The target was a bacterial diguanylate cyclase.

Target sequence: MEQSRRSGIPMTLLALDLDWFKSINDSLGHQAGDAALRGVADILRARIRRSDRAFRIGGEEFLTFLYGADAERGRQIAEDLRNAVASKPLVPGRPITVSIGVAAYSGDQNWEQWLNRCDQNLYGAKAAGRNAVVG

Starting nanobody (numbered sequentially, not by an antibody scheme): QVQLVESGGGLVQAGGSLRLSCAASGSTYSFLLMGWYRQAPGKQRELVATIPIFGLTNYADSVKGRFTISRDNAKNTVYLQMNSLKPEDTAVYYCRHLLYRDGRRYAYWGQGTQVTVSS

Modelled complex:
């Protein structure tokens, strides 16, 4: 059972979505889309700790669980990730960015409520112009 | 299309145990959240237990210490081990799986499996 000692330890979710992913596939082909996904996954893998977990949960979405990170730390990690993706030429000739929703665990009694808050923040980042962190 | 199939229900005497399973078919995606809900006759459907992909479980107070939820991500299957069953646990048990995709949540429900606990 990997149900860690969650009582009293801060935890934060990050929901990441590649910006304009359908457009990348439509204009440059699925190989370019796959390269973008691989590049983002590599950046995630390089920047999270052993206690953290990262999952690809859809075609262009990632969910990252930060064990031991409060809201401020979670936002900092999210901004670092956003900047790292934006600065690396993952697809030649096409800038790649991500939008990120952040939600620190805040006494939620239902895991769906916590995930929903994170999802709402991701939507907010997209609505604010993408390549952004909300939460 | 994702379909959820519950199994493991039945009739059991008070104090007994049952293990419920819910397998997802037709899906290549990992589910963010798997869970069990129940509905007794004349009552509203209530949460029993949930287990997100990162493994931190949550239980209704009424089943805490008696029920254990677990998941097998390779099989997209969630389990509910129910111990020390009481007549009050009699209900149709439904699994619910939540898939997050393209900034949207998709929820899937099983058809339900009857659990009857006799005194």
């Amino acid at each position: 059972m990997e149900q860690s000692r969650r009582s009293g330890i801060p935890m934060t979710l990050l929901a990441l979505d590649l910006d304009w992913f359908k457009s990348i596939n439509d204009s440059l082909g699925h190989q370019a889309g796959d390269a973008a996904l691989r590049g983002v996954a590599d950046i995630l893998r390089a920047r999270i700790r052993r206690s953290d977990r990262a999952f690809r949960i859809g075609g262009e979405e990632f969910l990252t669980f930060l064990y031991g990170a409060d809201a401020e730390r979670g936002r900092q990690i999210a901004e670092d990730l956003r900047n790292a993706v934006a600065s690396k030429p993952l697809v030649p000739g096409r800038p790649i960015t991500v939008s990120i929703g952040v939600a620190a665990y805040s006494g939620d009694q239902n895991w769906e409520q916590w995930l929903n808050r994170c999802d709402q923040n991701l939507y907010g980042a997209k609505a604010a112009g993408r390549n952004a962190v909300v939460g | 299309q994702v379909q959820l199939v519950e199994s493991g229900g039945g009739l059991v005497q008070a104090g007994g145990s049952l293990r419920l399973s819910c397998a997802a078919s037709g899906s290549t995606y990992s589910f963010l959240l798997m869970g069990w809900y129940r509905q007794a006759p004349g009552k509203q459907r209530e949460l029993v237990a949930t287990i997100p992909i990162f493994g931190l479980t949550n239980y209704a107070d009424s089943v805490k210490g008696r029920f254990t939820i677990s998941r097998d991500n390779a099989k997209n299957t969630v389990y509910l081990q129910m111990n020390s069953l009481k007549p009050e646990d009699t209900a149709v048990y439904y699994c619910r799986h939540l898939l997050y995709r393209d900034g949207r949540r998709y929820a899937y429900w099983g058809q339900g499996t009857q659990v009857t606990v006799s005194s």

All structures and binding effects here were computed rather than measured, and they may be mistaken.

## Mutant 1: I53T, R101Y

In the binder's CDR2, I53 lay against target F55, while R101 in CDR3 only grazed target E61. With I53T and R101Y, the nanobody was predicted to be a worse binder, and the starting sequence remained the working design. No reliable pose emerged. Threonine, smaller and more polar than isoleucine, may have suited the aromatic neighbor less well.

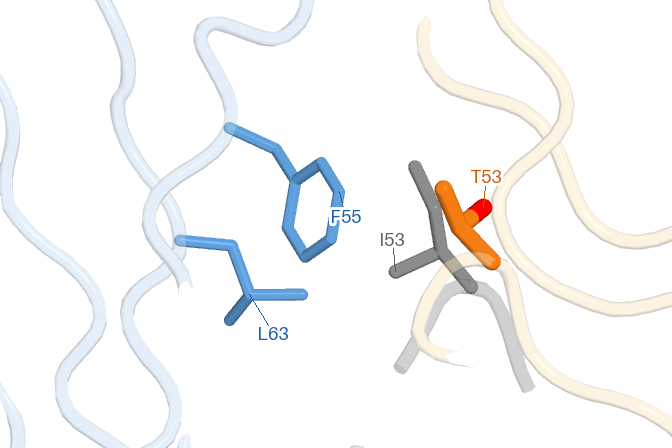
Binder change I53T near target F55 and L63, with the old side chain gray, the new one orange and target residues blue. The close-ups each come from a single predicted structure, whose polar contacts are dashed; the text counts only contacts that most of the models share.

## Mutant 2: L33S, I53T, G55S, R105L

Binder L33 rested on target W111, I53 met target F55, and R105 hydrogen-bonded to target N116. G55 had no stable partner. The changes loosened the predicted grip and were dropped. The binder could not be placed with confidence, but losing both hydrophobic surface and a hydrogen-bond donor was a plausible cause.

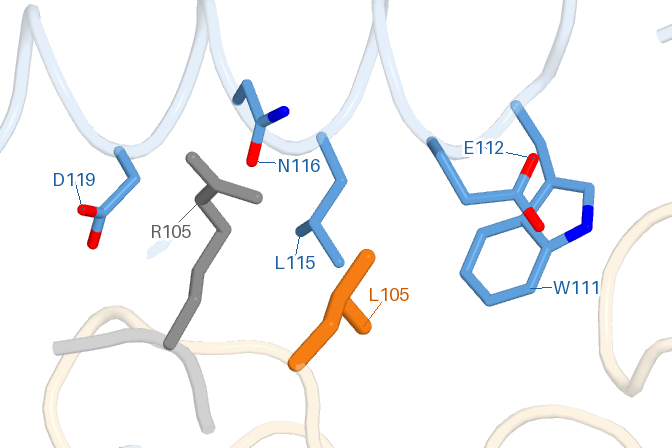
Binder change R105L near target W111, E112, L115, N116 and D119.

## Mutant 3: L33V, I53G, L99K, Y100R

Binder L33 and I53 touched target W111 and F55, respectively, and L99 made no lasting contact. Y100 lay against target I57 and E61 and hydrogen-bonded to target D119. Predicted affinity fell below that of the working design, so the mutant was discarded. Its pose was uncertain. Trimming the hydrophobic side chains at 33 and 53 may have mattered, though no change was tested alone.

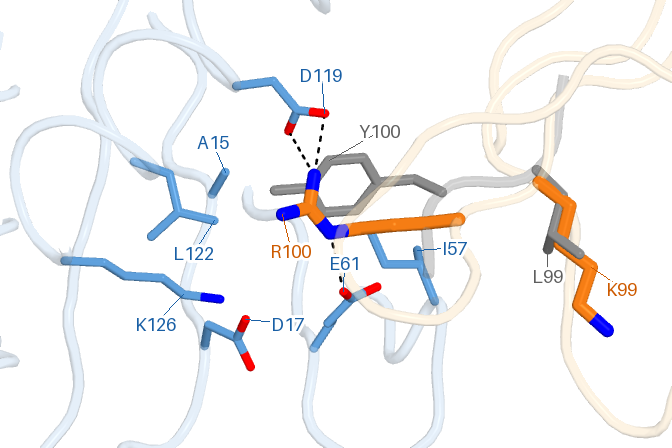
Binder changes Y100R and L99K near target I57, E61, D119 and L122.

## Mutant 4: I53F, F54Y, L56F, R105K

Binder I53, F54 and L56 together covered a patch including target L13, F55, F65 and W111, while R105 met target N116. The changes made the binder less sticky in the model and were not kept. No dependable pose was found. The added bulk, or tyrosine's hydroxyl, may have fitted the hydrophobic patch poorly.

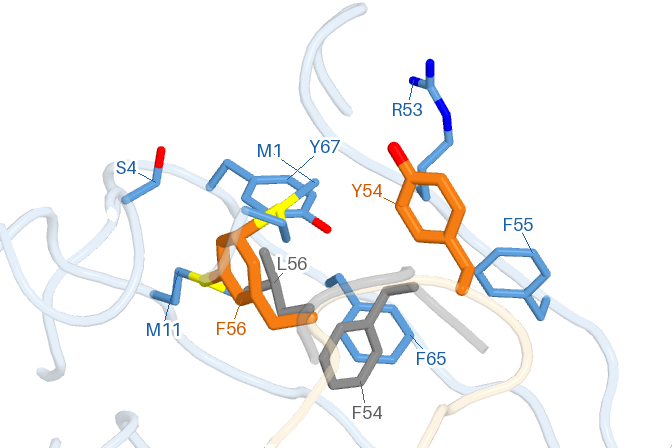
Binder changes F54Y and L56F near target M11, R53, F55 and F65.

## Mutant 5: S30L, L32S, L33P, Y100T

In CDR1, binder S30 brushed target I57, L32 leaned on it, and L33 touched target W111. Binder Y100 reached target I57, E61 and D119. The computed result was a poorer binder, which was set aside. The pose was unresolved. Three interface side chains had shrunk, and proline may also have distorted the backbone.

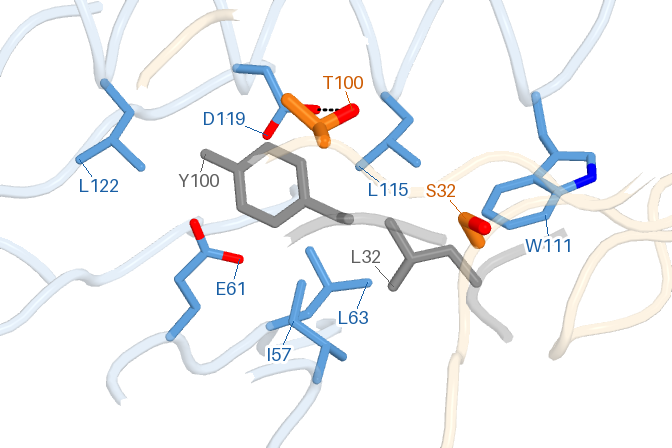
Binder changes Y100T and L32S near target I57, E61, L63 and D119.

## Mutant 6: I53F, F54L, D102P, G103E

Binder I53 and F54 sat on the hydrophobic patch around target F55. The backbones of D102 and G103 hydrogen-bonded to target E61, although D102's charge lay close to both target E60 and E61. The modelled hold weakened, and the working design stayed. With no trustworthy pose, the cause was unclear; losing the ring at 54 or reshaping the CDR3 turn could each have contributed.

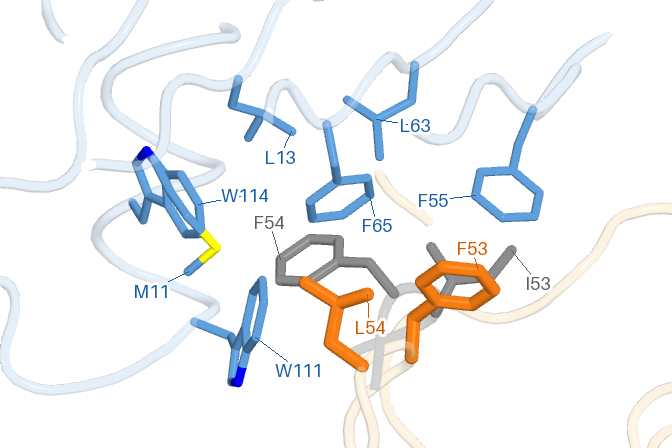
Binder changes F54L and I53F near target L13, F55, F65 and W111.

## Mutant 7: R101N, R105I

Binder R101 made only glancing contact with target E61, and R105 lay against target N116 and hydrogen-bonded to it. Expected affinity was diminished, and neither change was retained. The prediction settled on no clear pose. Removing two positive charges from a loop facing acidic residues was a likely cost.

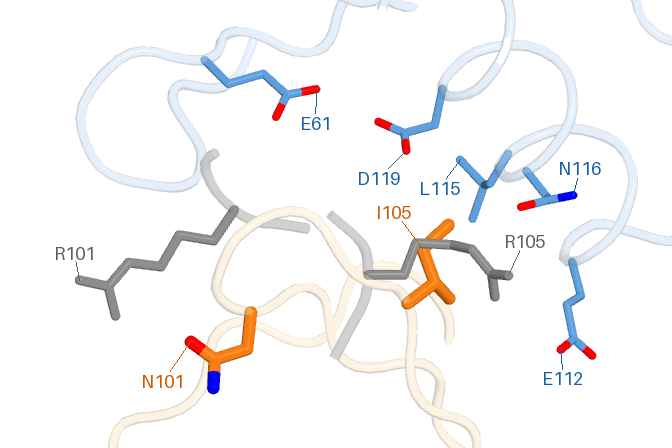
Binder changes R105I and R101N near target E61, E112, N116 and D119.

## Mutant 8: P52D, N58D

Binder P52 sat against target W111, and N58 skimmed target Q109 and W111. The two aspartates left the binder less adhesive by prediction and were rejected. Its placement was unreliable. Position 52 was the likelier problem, because burying a carboxylate against tryptophan means stripping away its water with little in return.

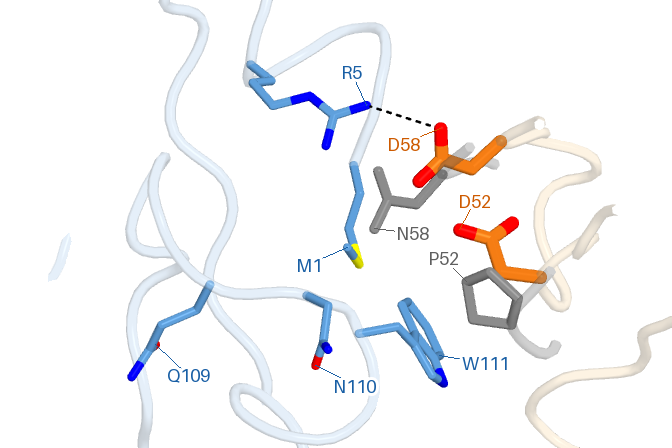
Binder changes N58D and P52D near target R5, Q109 and W111.

## Mutant 9: P52L, G103D

Binder P52 touched target W111, and the G103 backbone hydrogen-bonded to target E61. This mutant was predicted to be a far better binder and became the working design.

The pose shifted, with L52 reaching target L115 as well as W111. Binder S30 gained contact with target I57, including a hydrogen bond to its backbone, and F54 gained target T64 while leaving W111. Binder R105 lost its hydrogen bond to target N116. D103 gave up the backbone bond and sat near the like charge of target E60, so leucine's added hydrophobic contact was the more plausible source of the gain, though it was not isolated.

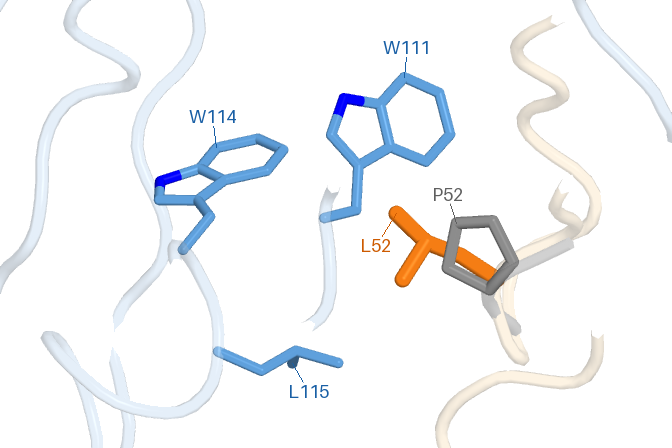
Binder change P52L near target W111, W114 and L115.

## Mutant 10: I53M, G55P, T57Q, Y59A

Binder I53 contacted target F55, G55 just reached target M1, and T57 grazed target R5 and W111. Y59 had no consistent partner. The predicted grip slackened greatly, and mutant 9 remained the working design. No credible pose resulted. Proline in place of a flexible glycine may have bent CDR2 out of shape.

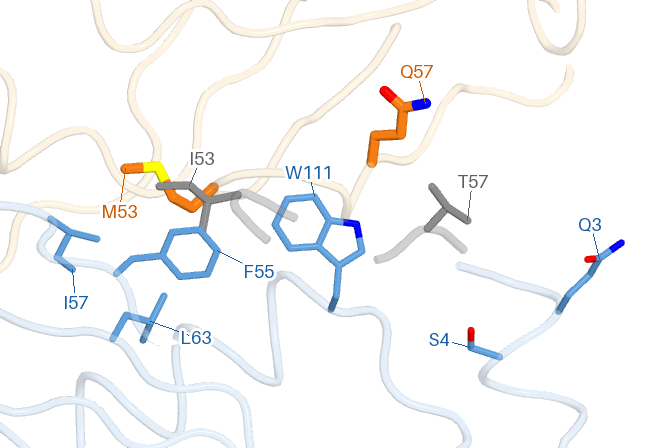
Binder changes I53M and T57Q near target Q3, F55, L63 and W111.

## Mutant 11: I51K, L52F

Binder I51 had no regular target contact, while L52 nestled against target W111 and L115. Computed affinity declined, and the pair was dropped. F52 kept those contacts and added target L13 and W114, and K51 still had no partner, so the contacts did not explain the loss. The ring may have crowded the site, or lysine may have disturbed the nanobody's own packing.

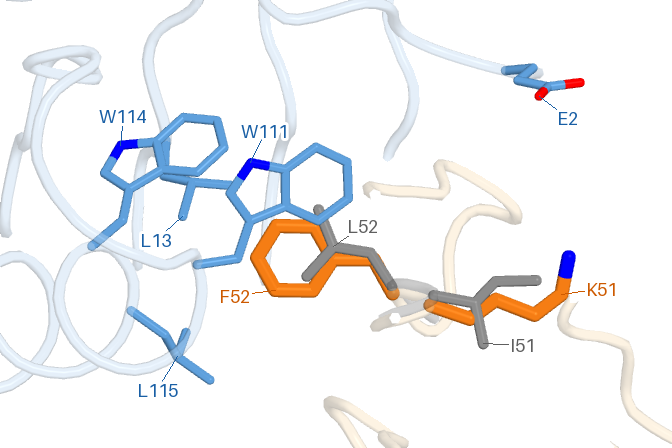
Binder changes L52F and I51K near target L13, W111, W114 and L115.

## Mutant 12: I53F, F54N

Binder I53 adjoined target F55, and F54 was now seated among target L13, R53, F55, L63, T64 and F65. The changes made the binder much less sticky in the prediction and were discarded. No firm pose was obtained. A small polar asparagine was probably a poor substitute for a ring in such hydrophobic surroundings, although I53F may have shared the blame.

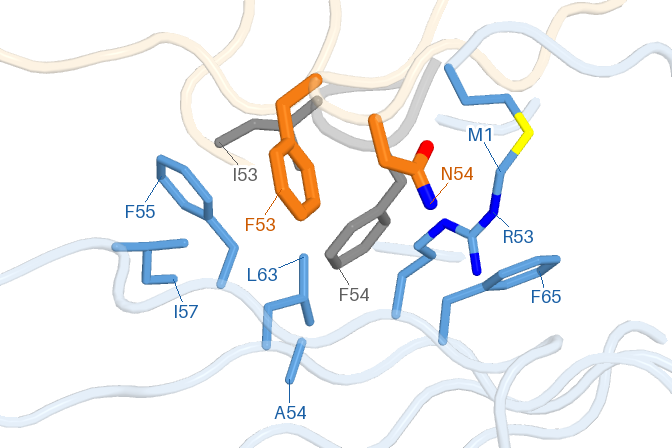
Binder changes F54N and I53F, overlaid on the earlier design's pose, near target R53, F55, L63 and F65.

## Mutant 13: L32K, I53T

Binder L32 and I53 made hydrophobic contacts with target I57 and F55, respectively. The mutant was modelled as a far worse binder and was not pursued. Its position on the target was uncertain. Both changes put polar groups against nonpolar partners, which likely made burial less favorable.

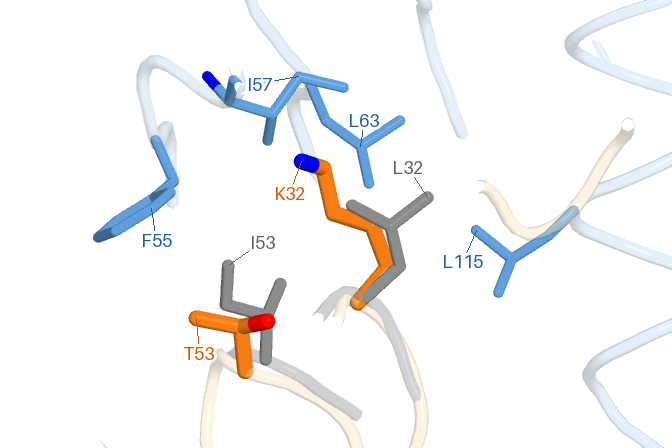
Binder changes L32K and I53T, overlaid on the earlier design's pose, near target F55, I57 and L63.

## Mutant 14: L32F, I51F, L52M, R105M

Binder L32 met target I57, L52 met target W111 and L115, and I51 made no persistent contact. R105 by now formed salt bridges with target E61 and D119. The expected hold was greatly loosened, so the working design was unchanged. No pose could be trusted. Methionine could not replace the salt bridges, and the new rings may have added strain.

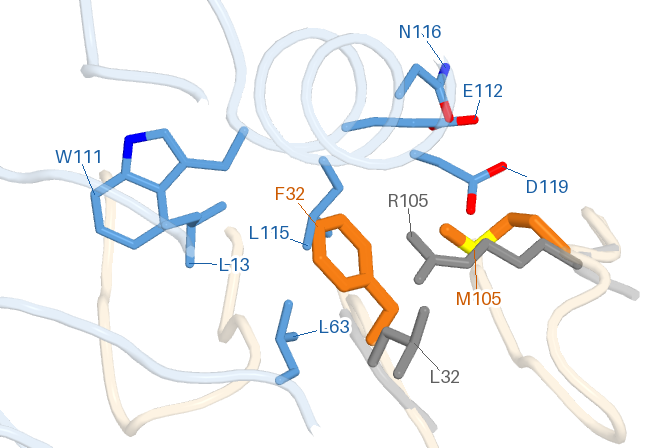
Binder changes R105M and L32F, overlaid on the earlier design's pose, near target L63, L115, N116 and D119.

## Mutant 15: L32M, G55S

Binder L32 rested on target I57, and G55 lightly touched target M1. Predicted affinity dropped sharply, and both changes were rejected.

The pose moved, bringing M32 onto target F55 and L63 and S55 just within reach of target Q3. Binder L52 and I53 gained target F65, and L56 gained target W114. However, binder S30 lost target I57 and L33 lost target L115. The new contacts apparently did not compensate for displacing CDR1.

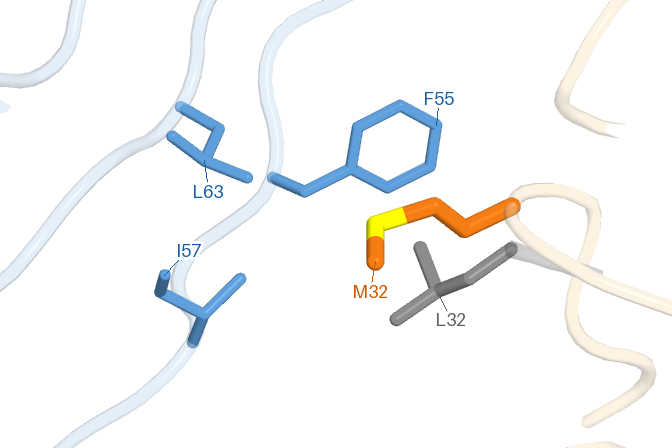
Binder change L32M, with the old binder overlaid on the new pose, near target F55, I57 and L63.

## Mutant 16: S30I, N58D, Y100R, D103G

Binder S30 hydrogen-bonded to the backbone of target I57, and N58 lay on target W111. Y100 contacted target I57 and G58 and hydrogen-bonded to target E61, while D103 sat near target E60. Together the changes made the binder stickier in the model, and this became the working design.

D58 formed a salt bridge with target R5, R100 bridged target E61 and D119, and G103 recovered its backbone bond to E61. Binder L52 gained target W114, and R105 gained a salt bridge with target E112. Against this, I30 had no stable contact, binder D102 approached the like charge of target E60, and binder L98 and R105 lost packing against target L115 and D119, respectively.

Better charge matching probably drove the gain. N58D and Y100R had appeared in mutants 8 and 3, so those losses may have come from their companion changes or the earlier background.

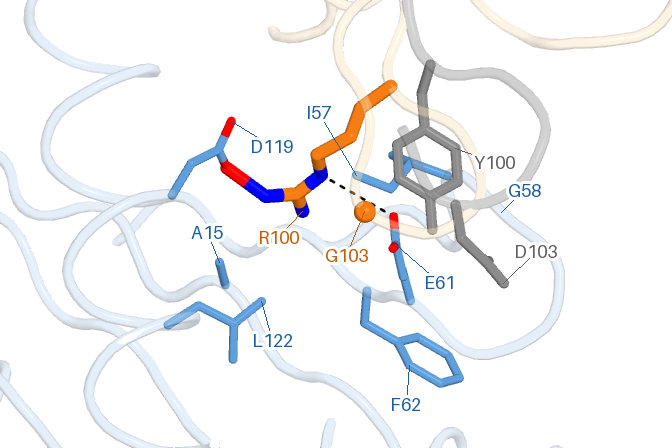
Binder changes Y100R and D103G near target I57, G58, E61 and D119.

## Mutant 17: T57S, R100K

Binder T57 brushed target Q3 and W111, and R100 formed salt bridges with target E61 and D119. The pair gave a predicted better binder and was kept.

K100 preserved both salt bridges and also lay against target E61, while S57 remained peripheral, near target M1, E2 and W111. Binder L56 gained target M1, and D102 no longer sat close to target E60. Binder L33 lost target L115, and G103 lost its backbone bond. Lysine may have fitted the acidic site more comfortably, but its effect was not separated from serine's.

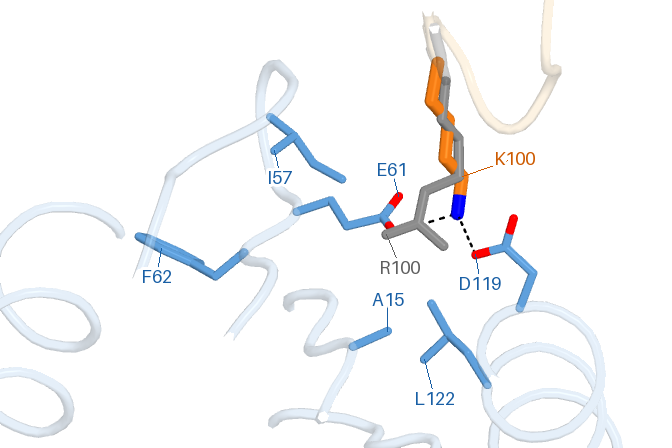
Binder change R100K near target I57, E61, D119 and L122.

## Final design and target preferences

Mutant 17 was the best overall, with a confidently modelled interface and far better predicted binding than the start. It carried S30I, P52L, T57S, N58D and Y100K.

Final sequence: QVQLVESGGGLVQAGGSLRLSCAASGSTYIFLLMGWYRQAPGKQRELVATILIFGLSDYADSVKGRFTISRDNAKNTVYLQMNSLKPEDTAVYYCRHLLKRDGRRYAYWGQGTQVTVSS

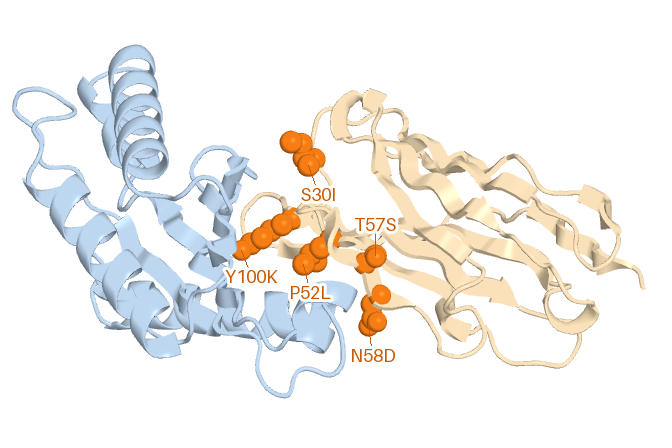
The final complex, with the target pale blue, the binder pale orange and side chains differing from the start as orange spheres.

The predictions favored a hydrophobic center built largely from CDR2. Binder L52 covered target W111, W114 and L115, I53 met target F55, and F54 sat among target L13, F55, L63 and F65. Binder L56 reached target M11, F65 and W111, while L32 and L33 in CDR1 met target I57 and W111, respectively.

Around that center, the predictions favored complementary charges: binder D58 opposite target R5, R96 opposite target E112, K100 between target E61 and D119, and R105 beside target N116 and D119.

They disfavored mutants that put polar groups into the hydrophobic center, removed the arginine at binder 105 or replaced glycine at binder 55. Every mutant altering binder 32, 33, 53 or 54 fared worse, even with hydrophobic replacements, suggesting that shape mattered too. Because changes always came in groups, these single-position preferences remained inferences.